Reading a nanobody interface with an EthD domain protein

The starting design is a 126-residue nanobody modelled against an EthD domain-containing protein from Sphingomonadaceae. All structures and binding outcomes here are computed, so experiments might show something different.

Target: MLKAVVLLRRKNDLTVDQFIDHYENRHVPLVREVLPTIGRYVRNYLDHTSVSAGRQEGDAPTPYFDVITELWFEDDAAYQAFVAALSDPEVSRRLQEDEERFLDRSIVQTYPVREYVA

Starting nanobody: EVQLVESGGGLVQAGDSLRLSCTASGRLSNAHIEAWFRQAPGKEREFVSVIFSVTGKTDYADSVRGRFSISADSAKNTVYLQMNSLKPEDTAVYYCAVMRLGFLGSWDKSSEYQHWGQGTQVTVSS

Backbone model:
């Protein structure tokens, strides 16, 4: 199993509900169409109304994110097929154009993950 | 570190052809995107052409489509830009650039590219 996480911020003219609606009803179907070898595809929408019990005050805020997205791949072959599908200017442009409708692309972060489970 | 060296620029007349080369030393990623951008005096860098390393697929800015052709020779770590039917409007410094393929990358925006060559001048006289 291979995993990547993507940290995303909504476009500043969208409400949270509009962001979720676009992501779930427009972007997810597009991703499934053009990047079909993603296994689990999980959107973890952050609930910013929850109070953090953190012990520090006064630190500069980290970049604000609205969602942590997980991309899971069954094996290396599924990951390599995903890379090949992304290696297409038409696919890349379709994804980019839809992302510009709902994401602030200036603070997008993507990380491959080494996962440890207790 | 990746270093990119362009060559092949020069002074030509309208209607002529010219071939640019970009040779890379070092390699950052198995999946990368190589592109040509150009910058005329007083203007922003603009996208010209792209090639995706994994598939060999290409795309072009509308202003050069049908006249320019990008190709790669992976054995030589070299990308070429064949420029046919050159026009005075093609006069610019041409830069090659490389970025890692990413889930959210924009291949036609210069700000997405991590490595750049020094540029080679192309001047097209009428």
């Amino acid at each position: 199993m291979l995993k990547a996480v993507v940290l995303l911020r909504r476009k500043n003219d969208l409400t949270v509900d509009q962001f979720i609606d676009h992501y779930e009803n427009r972007h997810v179907p597009l991703v499934r169409e053009v990047l079909p070898t993603i296994g689990r595809y999980v959107r973890n929408y952050l609930d910013h109304t929850s109070v953090s019990a953190g012990r520090q005050e006064g630190d500069a805020p980290t970049p604000y994110f609205d969602v942590i997205t997980e991309l899971w791949f069954e094996d290396d072959a599924a990951y390599q097929a995903f890379v090949a599908a992304l290696s297409d200017p038409e696919v890349s442009r379709r994804l980019q154009e839809d992302e510009e409708r709902f994401l602030d692309r200036s603070i997008v972060q993507t990380y491959p993950v080494r996962e440890y489970v207790a | 570190e990746v270093q990119l060296v362009e060559s092949g620029g020069g002074l030509v007349q309208a209607g002529d052809s010219l071939r640019l080369s970009c040779t890379a030393s070092g390699r950052l990623s198995n999946a990368h995107i190589e592109a040509w951008f150009r910058q005329a005096p007083g203007k922003e860098r603009e996208f010209v052409s792209v090639i995706f390393s994994v598939t060999g697929k290409t795309d072009y800015a509308d202003s050069v489509r049908g006249r320019f052709s990008i190709s790669a020779d992976s054995a030589k770590n070299t990308v070429y830009l064949q420029m046919n039917s050159l026009k005075p409007e093609d006069t610019a410094v041409y830069y090659c650039a490389v970025m890692r393929l990413g889930f959210l990358g924009s291949w036609d925006k210069s700000s997405e590219y991590q490595h750049w060559g020094q540029g080679t001048q192309v001047t097209v006289s009428s």

Numbering runs sequentially along each chain, without an antibody numbering scheme. The binder's CDR2 loop rests on the target stretch from Val83 to Pro89. Its CDR3 loop sets Phe103 among hydrophobic target side chains and runs along the helical face bearing target Arg93, Gln96 and Glu100. Each candidate is built from, and compared with, the working design, meaning the best so far. Swaps are always in the binder.

Problem: Ala31 in CDR1 grazes target Val83, and Gly105 in CDR3 grazes target Arg105. What do Ala31→Ile and Gly105→Leu do to the interaction?

Solution: They are predicted to loosen it. Ile31 finds no steady partner, and Leu105 only brushes target Ser92, Gln96 and Arg105. Binder Leu104 gains target Leu103, while binder Thr55 loses target Ala84. The added bulk apparently buys little packing.

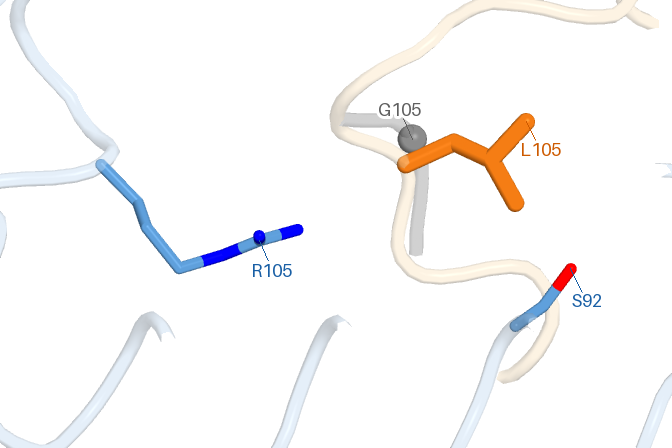
Gly105→Leu near target Ser92 and Arg105, with the old residue gray, the new one orange and the target's residues blue. Here and below, any dashes link polar atoms that lie close in one sampled model; the text goes by what most predictions agree on, which may be fewer bonds.

Problem: In CDR2, Phe52 lies against target Ser87, Asp88 and Pro89. Thr55 touches target Ala84 and Ser87, hydrogen-bonding to the latter's backbone. Should Phe52→Trp with Thr55→Asn bind better or worse?

Solution: Far worse, by prediction. No reliable bound arrangement emerges, so new contacts cannot be read. The larger ring or the altered hydrogen-bonding group may disturb a close fit.

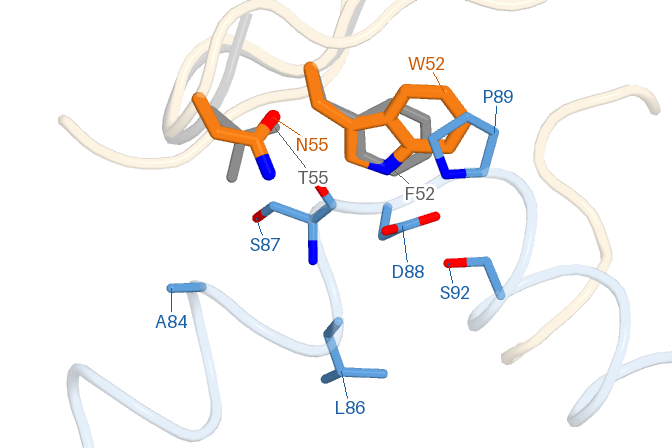
Phe52→Trp and Thr55→Asn overlaid on the working design's pose, near target Ala84 and Ser87 to Pro89.

Problem: Phe52 covers target Ser87 to Pro89, while Phe103 nestles against target Leu35, Leu71 and Phe82. Is the candidate with Phe52→Ile and Phe103→Leu predicted to be the better binder?

Solution: No, it is predicted to be much worse, and its placement is uncertain. Both positions stay hydrophobic, which suggests that ring size or flatness matters at one or both.

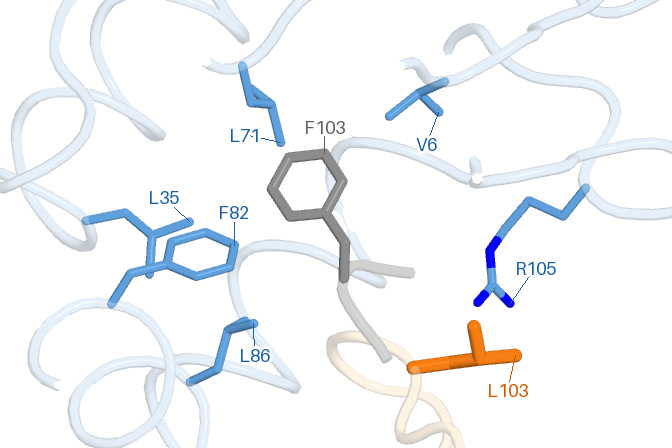
Phe103→Leu overlaid on the working design's pose, among target Leu35, Leu71 and Phe82.

Problem: In CDR3, Leu101 touches target Leu86, and Trp107 leans on target Pro89 and Arg93. Is Leu101→Val with Trp107→Tyr an upgrade?

Solution: Yes, a predicted upgrade, and it becomes the working design. Val101 keeps the Leu86 contact. Tyr107 sits against target Pro89 and Ser92 and hydrogen-bonds to Arg93, while binder Phe103 gains target Val31. A ring with a hydroxyl plausibly suits this partly polar patch, though either swap could contribute.

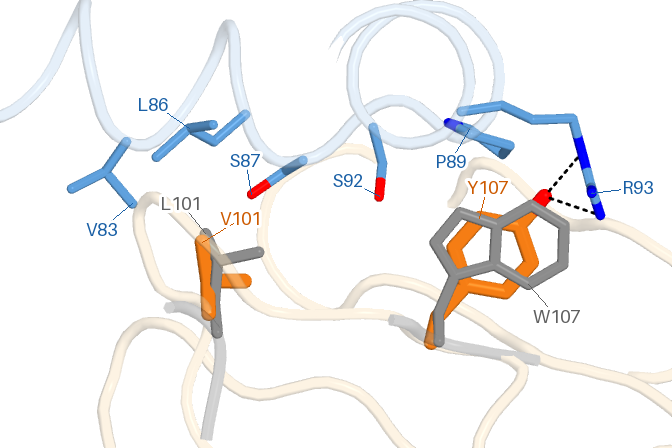
Trp107→Tyr and Leu101→Val beside target Leu86, Pro89, Ser92 and Arg93.

Problem: Leu104 contacts target Glu99 and Val108, and its backbone hydrogen-bonds to target Arg105. Ser106 hydrogen-bonds to target Gln96 and Arg105. How do Leu104→Val and Ser106→Tyr affect the interaction?

Solution: The predicted interaction loosens sharply. Val104 keeps the packing but loses the backbone bond. Tyr106 touches target Gln96 and hydrogen-bonds to target Glu100 and Arg105, yet a salt bridge from binder Glu112 to Arg105 disappears. Accommodating the large ring may displace the loop.

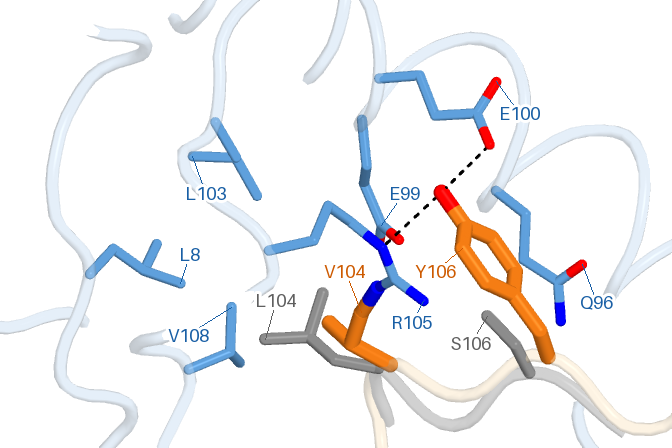
Leu104→Val and Ser106→Tyr near target Gln96, Glu99, Glu100, Arg105 and Val108.

Problem: Ala31 lightly touches target Val83, and Val101 rests on target Leu86. Would a candidate with Ala31→Arg and Val101→Thr bind better or worse?

Solution: Predicted binding drops steeply, with no trustworthy placement on the target. Threonine resembles valine in shape but brings a hydroxyl to a greasy contact, and arginine adds bulk and charge. Either could be responsible.

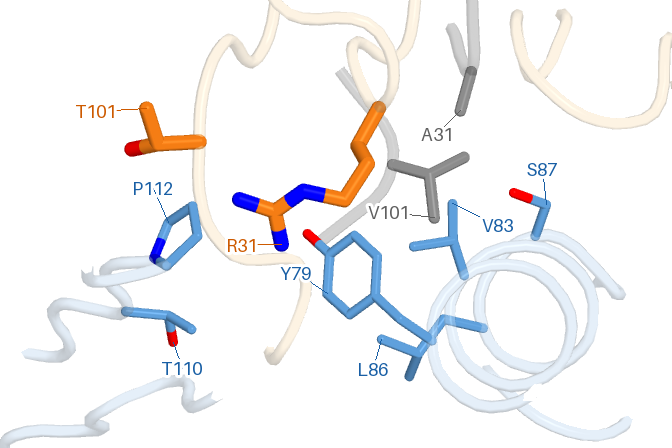
Ala31→Arg and Val101→Thr with target Tyr79, Val83 and Leu86.

Problem: Gly105 skims target Ser92 and Arg105, while Asp108 forms a salt bridge with target Arg93. Do Gly105→Lys and Asp108→Val make a better binder?

Solution: No, the prediction is comparable. Lys105 only grazes target Arg105, and Val108 in the binder has no lasting partner. Target Arg105 loses its bonds to binder Ser106 and Glu112 and has binder Lys109's like charge nearby. Binder Phe103 also loses target Val31. The contacts do not explain why these losses cost so little.

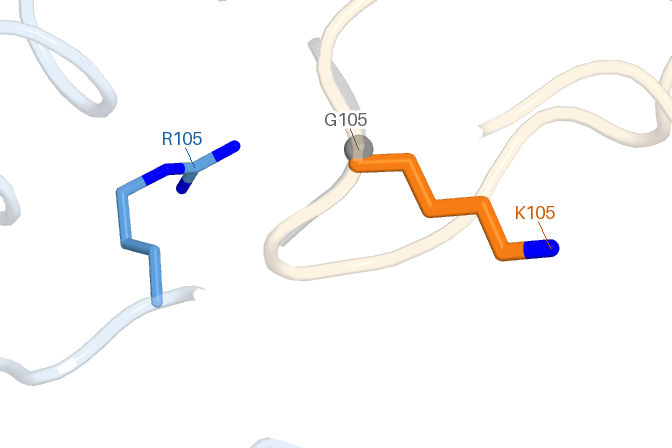
Gly105→Lys beside target Arg105.

Problem: Asp59 in CDR2 touches target Pro89 and pairs with target Arg93. Lys109 in CDR3 just reaches target Gln96 and Glu100. Is Asp59→Trp with Lys109→Arg an upgrade?

Solution: No, it is a large predicted downgrade. Arg109 lies against Gln96 and forms a salt bridge with Glu100. Trp59 keeps Pro89 but cannot pair with Arg93, which also loses its hydrogen bond to binder Tyr107. Losing both partners of Arg93 probably outweighs the new bridge.

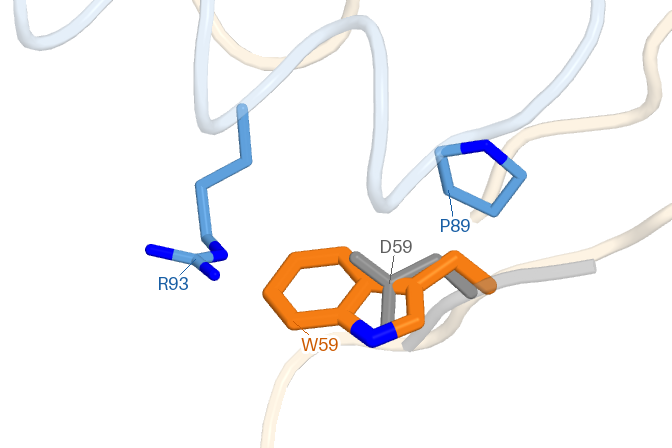
Asp59→Trp near target Pro89 and Arg93.

Problem: Arg100 in CDR3 grazes target Tyr79. Leu104 lies against target Glu99 and Val108, with a backbone bond to target Arg105. What happens to the interaction with Arg100→His and Leu104→Asn?

Solution: It is predicted to weaken greatly. His100 makes no steady contact, and Asn104 retains only the backbone bond. Binder Phe103 loses target Val31, and binder Glu112 loses its bridge to Arg105. An amide is probably a poor replacement for nonpolar packing here, though His100 may share the blame.

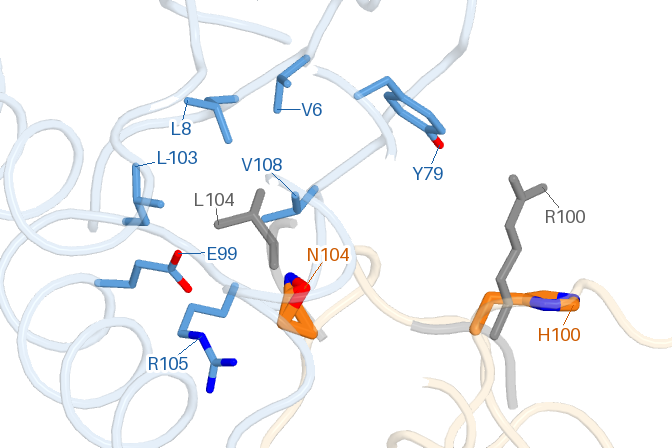
Leu104→Asn and Arg100→His with target Tyr79, Glu99, Arg105 and Val108.

Problem: Val54 in CDR2 contacts target Ala84. Tyr107 touches target Pro89 and Ser92 and hydrogen-bonds to target Arg93. Should Val54→Ala with Tyr107→Trp bind better or worse?

Solution: Much worse, the prediction says. Ala54 only brushes target Ser87, and Trp107 lies on Pro89 and Arg93 without the hydrogen bond. This fits a preference for tyrosine, but the lost packing at binder position 54 could also matter.

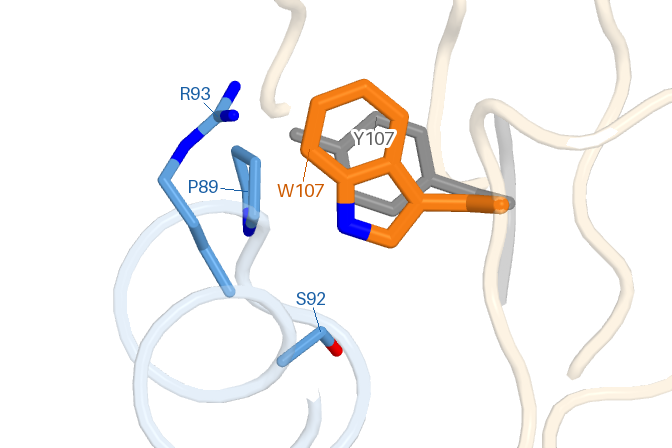
Tyr107→Trp beside target Pro89, Ser92 and Arg93.

Problem: Phe103 contacts target Val31, Leu35, Leu71 and Phe82, and Ser106 hydrogen-bonds to target Gln96 and Arg105. Is the candidate with Phe103→Val and Ser106→Asn the stronger binder?

Solution: No, it is predicted to be far weaker. Val103 keeps Leu71 and Phe82 but loses the others, and Asn106 touches Gln96 without either hydrogen bond. An underfilled hydrophobic pocket is a likely contributor.

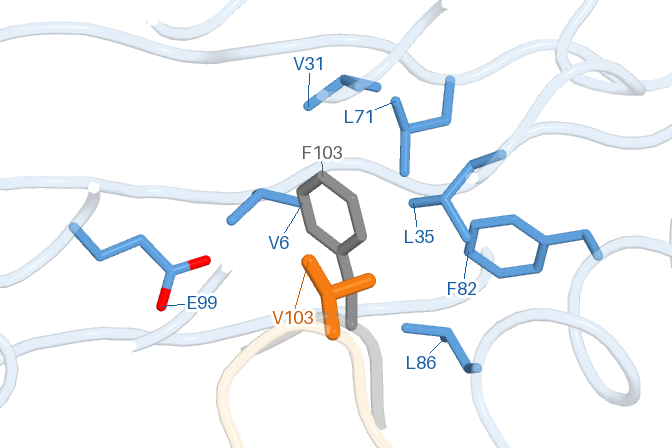
Phe103→Val among target Val31, Leu35, Leu71 and Phe82.

Problem: Val54 rests on target Ala84, while Leu104 touches target Glu99 and Val108 and bonds through its backbone to target Arg105. Is Val54→Leu with Leu104→Thr an upgrade?

Solution: No, more of a predicted sidegrade. Leu54 spreads across target Val83, Ala84 and Ser87. Thr104 preserves leucine's contacts, although binder Ser106 loses its bond to Arg105. Since threonine is tolerated here, branching alone seems unlikely to explain the earlier result with Val104.

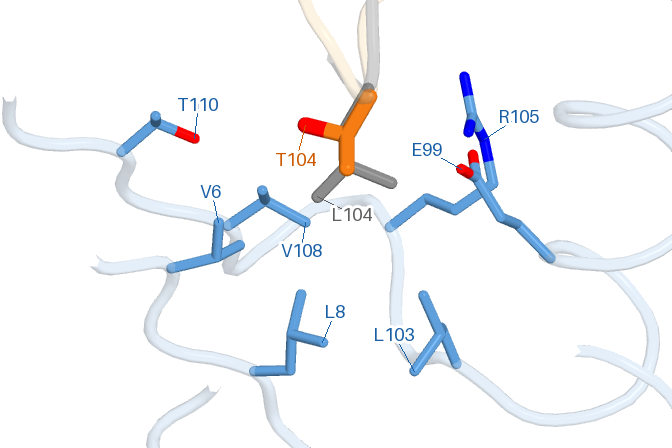
Leu104→Thr near target Glu99, Arg105 and Val108.

Problem: Phe52 lies over target Ser87 to Pro89, and Phe103 sits among target Val31, Leu35, Leu71 and Phe82. What do Phe52→His and Phe103→Val do to the interaction?

Solution: They loosen it greatly in the prediction, leaving no dependable bound arrangement. Histidine is smaller and more polar than phenylalanine, and valine fills much less space, so both patches may suffer.

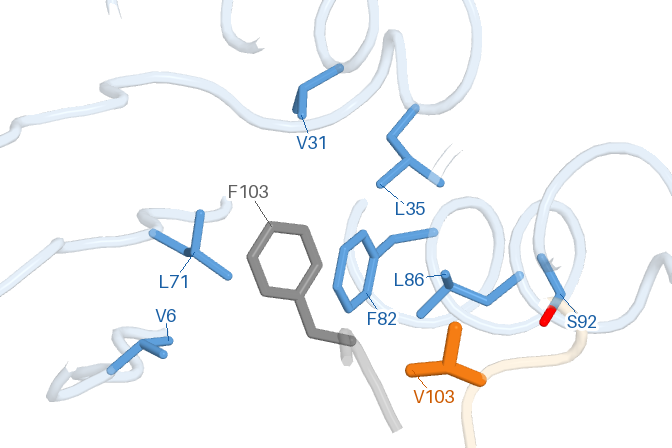
Phe103→Val overlaid on the working design's pose, among target Val31, Leu35, Leu71 and Phe82.

Problem: Asp108 pairs with target Arg93, while Ser110 has no steady target partner. Would Asp108→Ser with Ser110→Pro bind better or worse?

Solution: Neither, as predicted binding is about the same. Ser108 grazes target Gln96, and Pro110 stays out of contact. Binder Lys109 bridges to target Glu100 but nears the like charge of target Arg105, which loses its bond to binder Ser106. Asp108's salt bridge again appears dispensable.

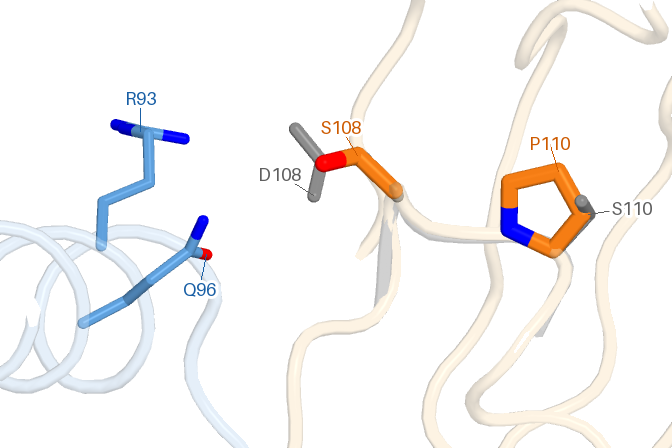
Asp108→Ser and Ser110→Pro with target Arg93 and Gln96.

Problem: Met99 in CDR3 makes no steady target contact, and Ser106 hydrogen-bonds to target Gln96 and Arg105. Do Met99→Gly and Ser106→Gly give a better binder?

Solution: Yes, it is predicted to be better and becomes the working design. Gly99 stays out of contact, while Gly106 hydrogen-bonds with target Ser92, backbone to backbone. Binder Phe103 trades target Val31 and Leu35 for Ala4, Tyr79 and Thr110, and binder Leu104 loses its backbone bond to Arg105. One or both glycines may let the loop settle more snugly.

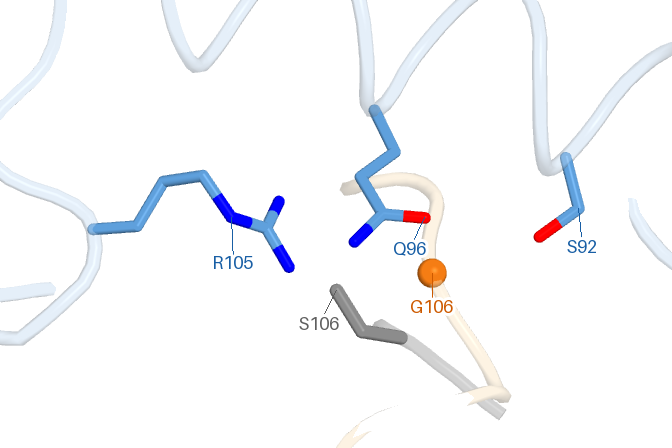
Ser106→Gly near target Ser92, Gln96 and Arg105.

That candidate is the best overall, carrying Met99→Gly, Leu101→Val, Ser106→Gly and Trp107→Tyr. It is predicted to bind far better than the start, with a confidently modelled interface.

Final nanobody: EVQLVESGGGLVQAGDSLRLSCTASGRLSNAHIEAWFRQAPGKEREFVSVIFSVTGKTDYADSVRGRFSISADSAKNTVYLQMNSLKPEDTAVYYCAVGRVGFLGGYDKSSEYQHWGQGTQVTVSS

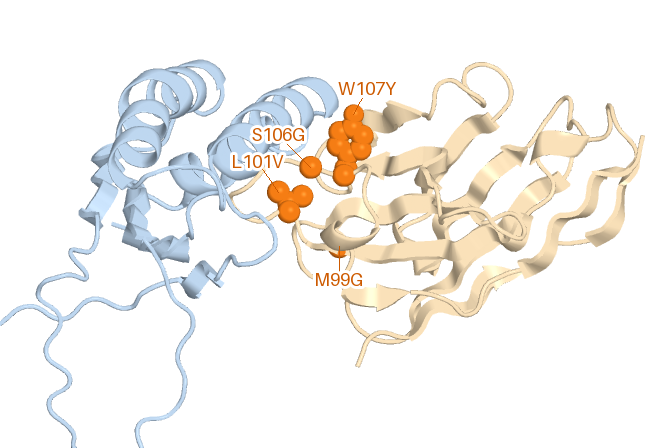
The final complex, target pale blue and binder pale orange, with side chains that differ from the start as orange spheres.

The predictions favor two aromatic anchors on the binder: Phe52 over target Ser87 to Pro89, and Phe103 in the pocket lined by target Ala4, Val6, Leu71, Phe73, Tyr79, Phe82 and Thr110. Around them, they favor nonpolar side chains at binder positions 54 and 101, against target Ala84 and Leu86, and leucine or threonine at 104, against target Glu99 and Val108.

The favored polar contacts join binder Thr55 to target Ser87's backbone, binder Lys57 to target Asp88, binder Asp59 and Tyr107 to target Arg93, and binder Glu112 to target Arg105. Glycines at binder 105 and 106 offer backbone hydrogen bonds, and glycine at 99 may help the loop fit. Binder position 108 looks permissive.

The predictions argue against replacing either anchor, enlarging binder position 31 or 106, shrinking 54, making 101 polar, or giving up Asp59's charge. Because every swap came paired with another, each preference remains an inference.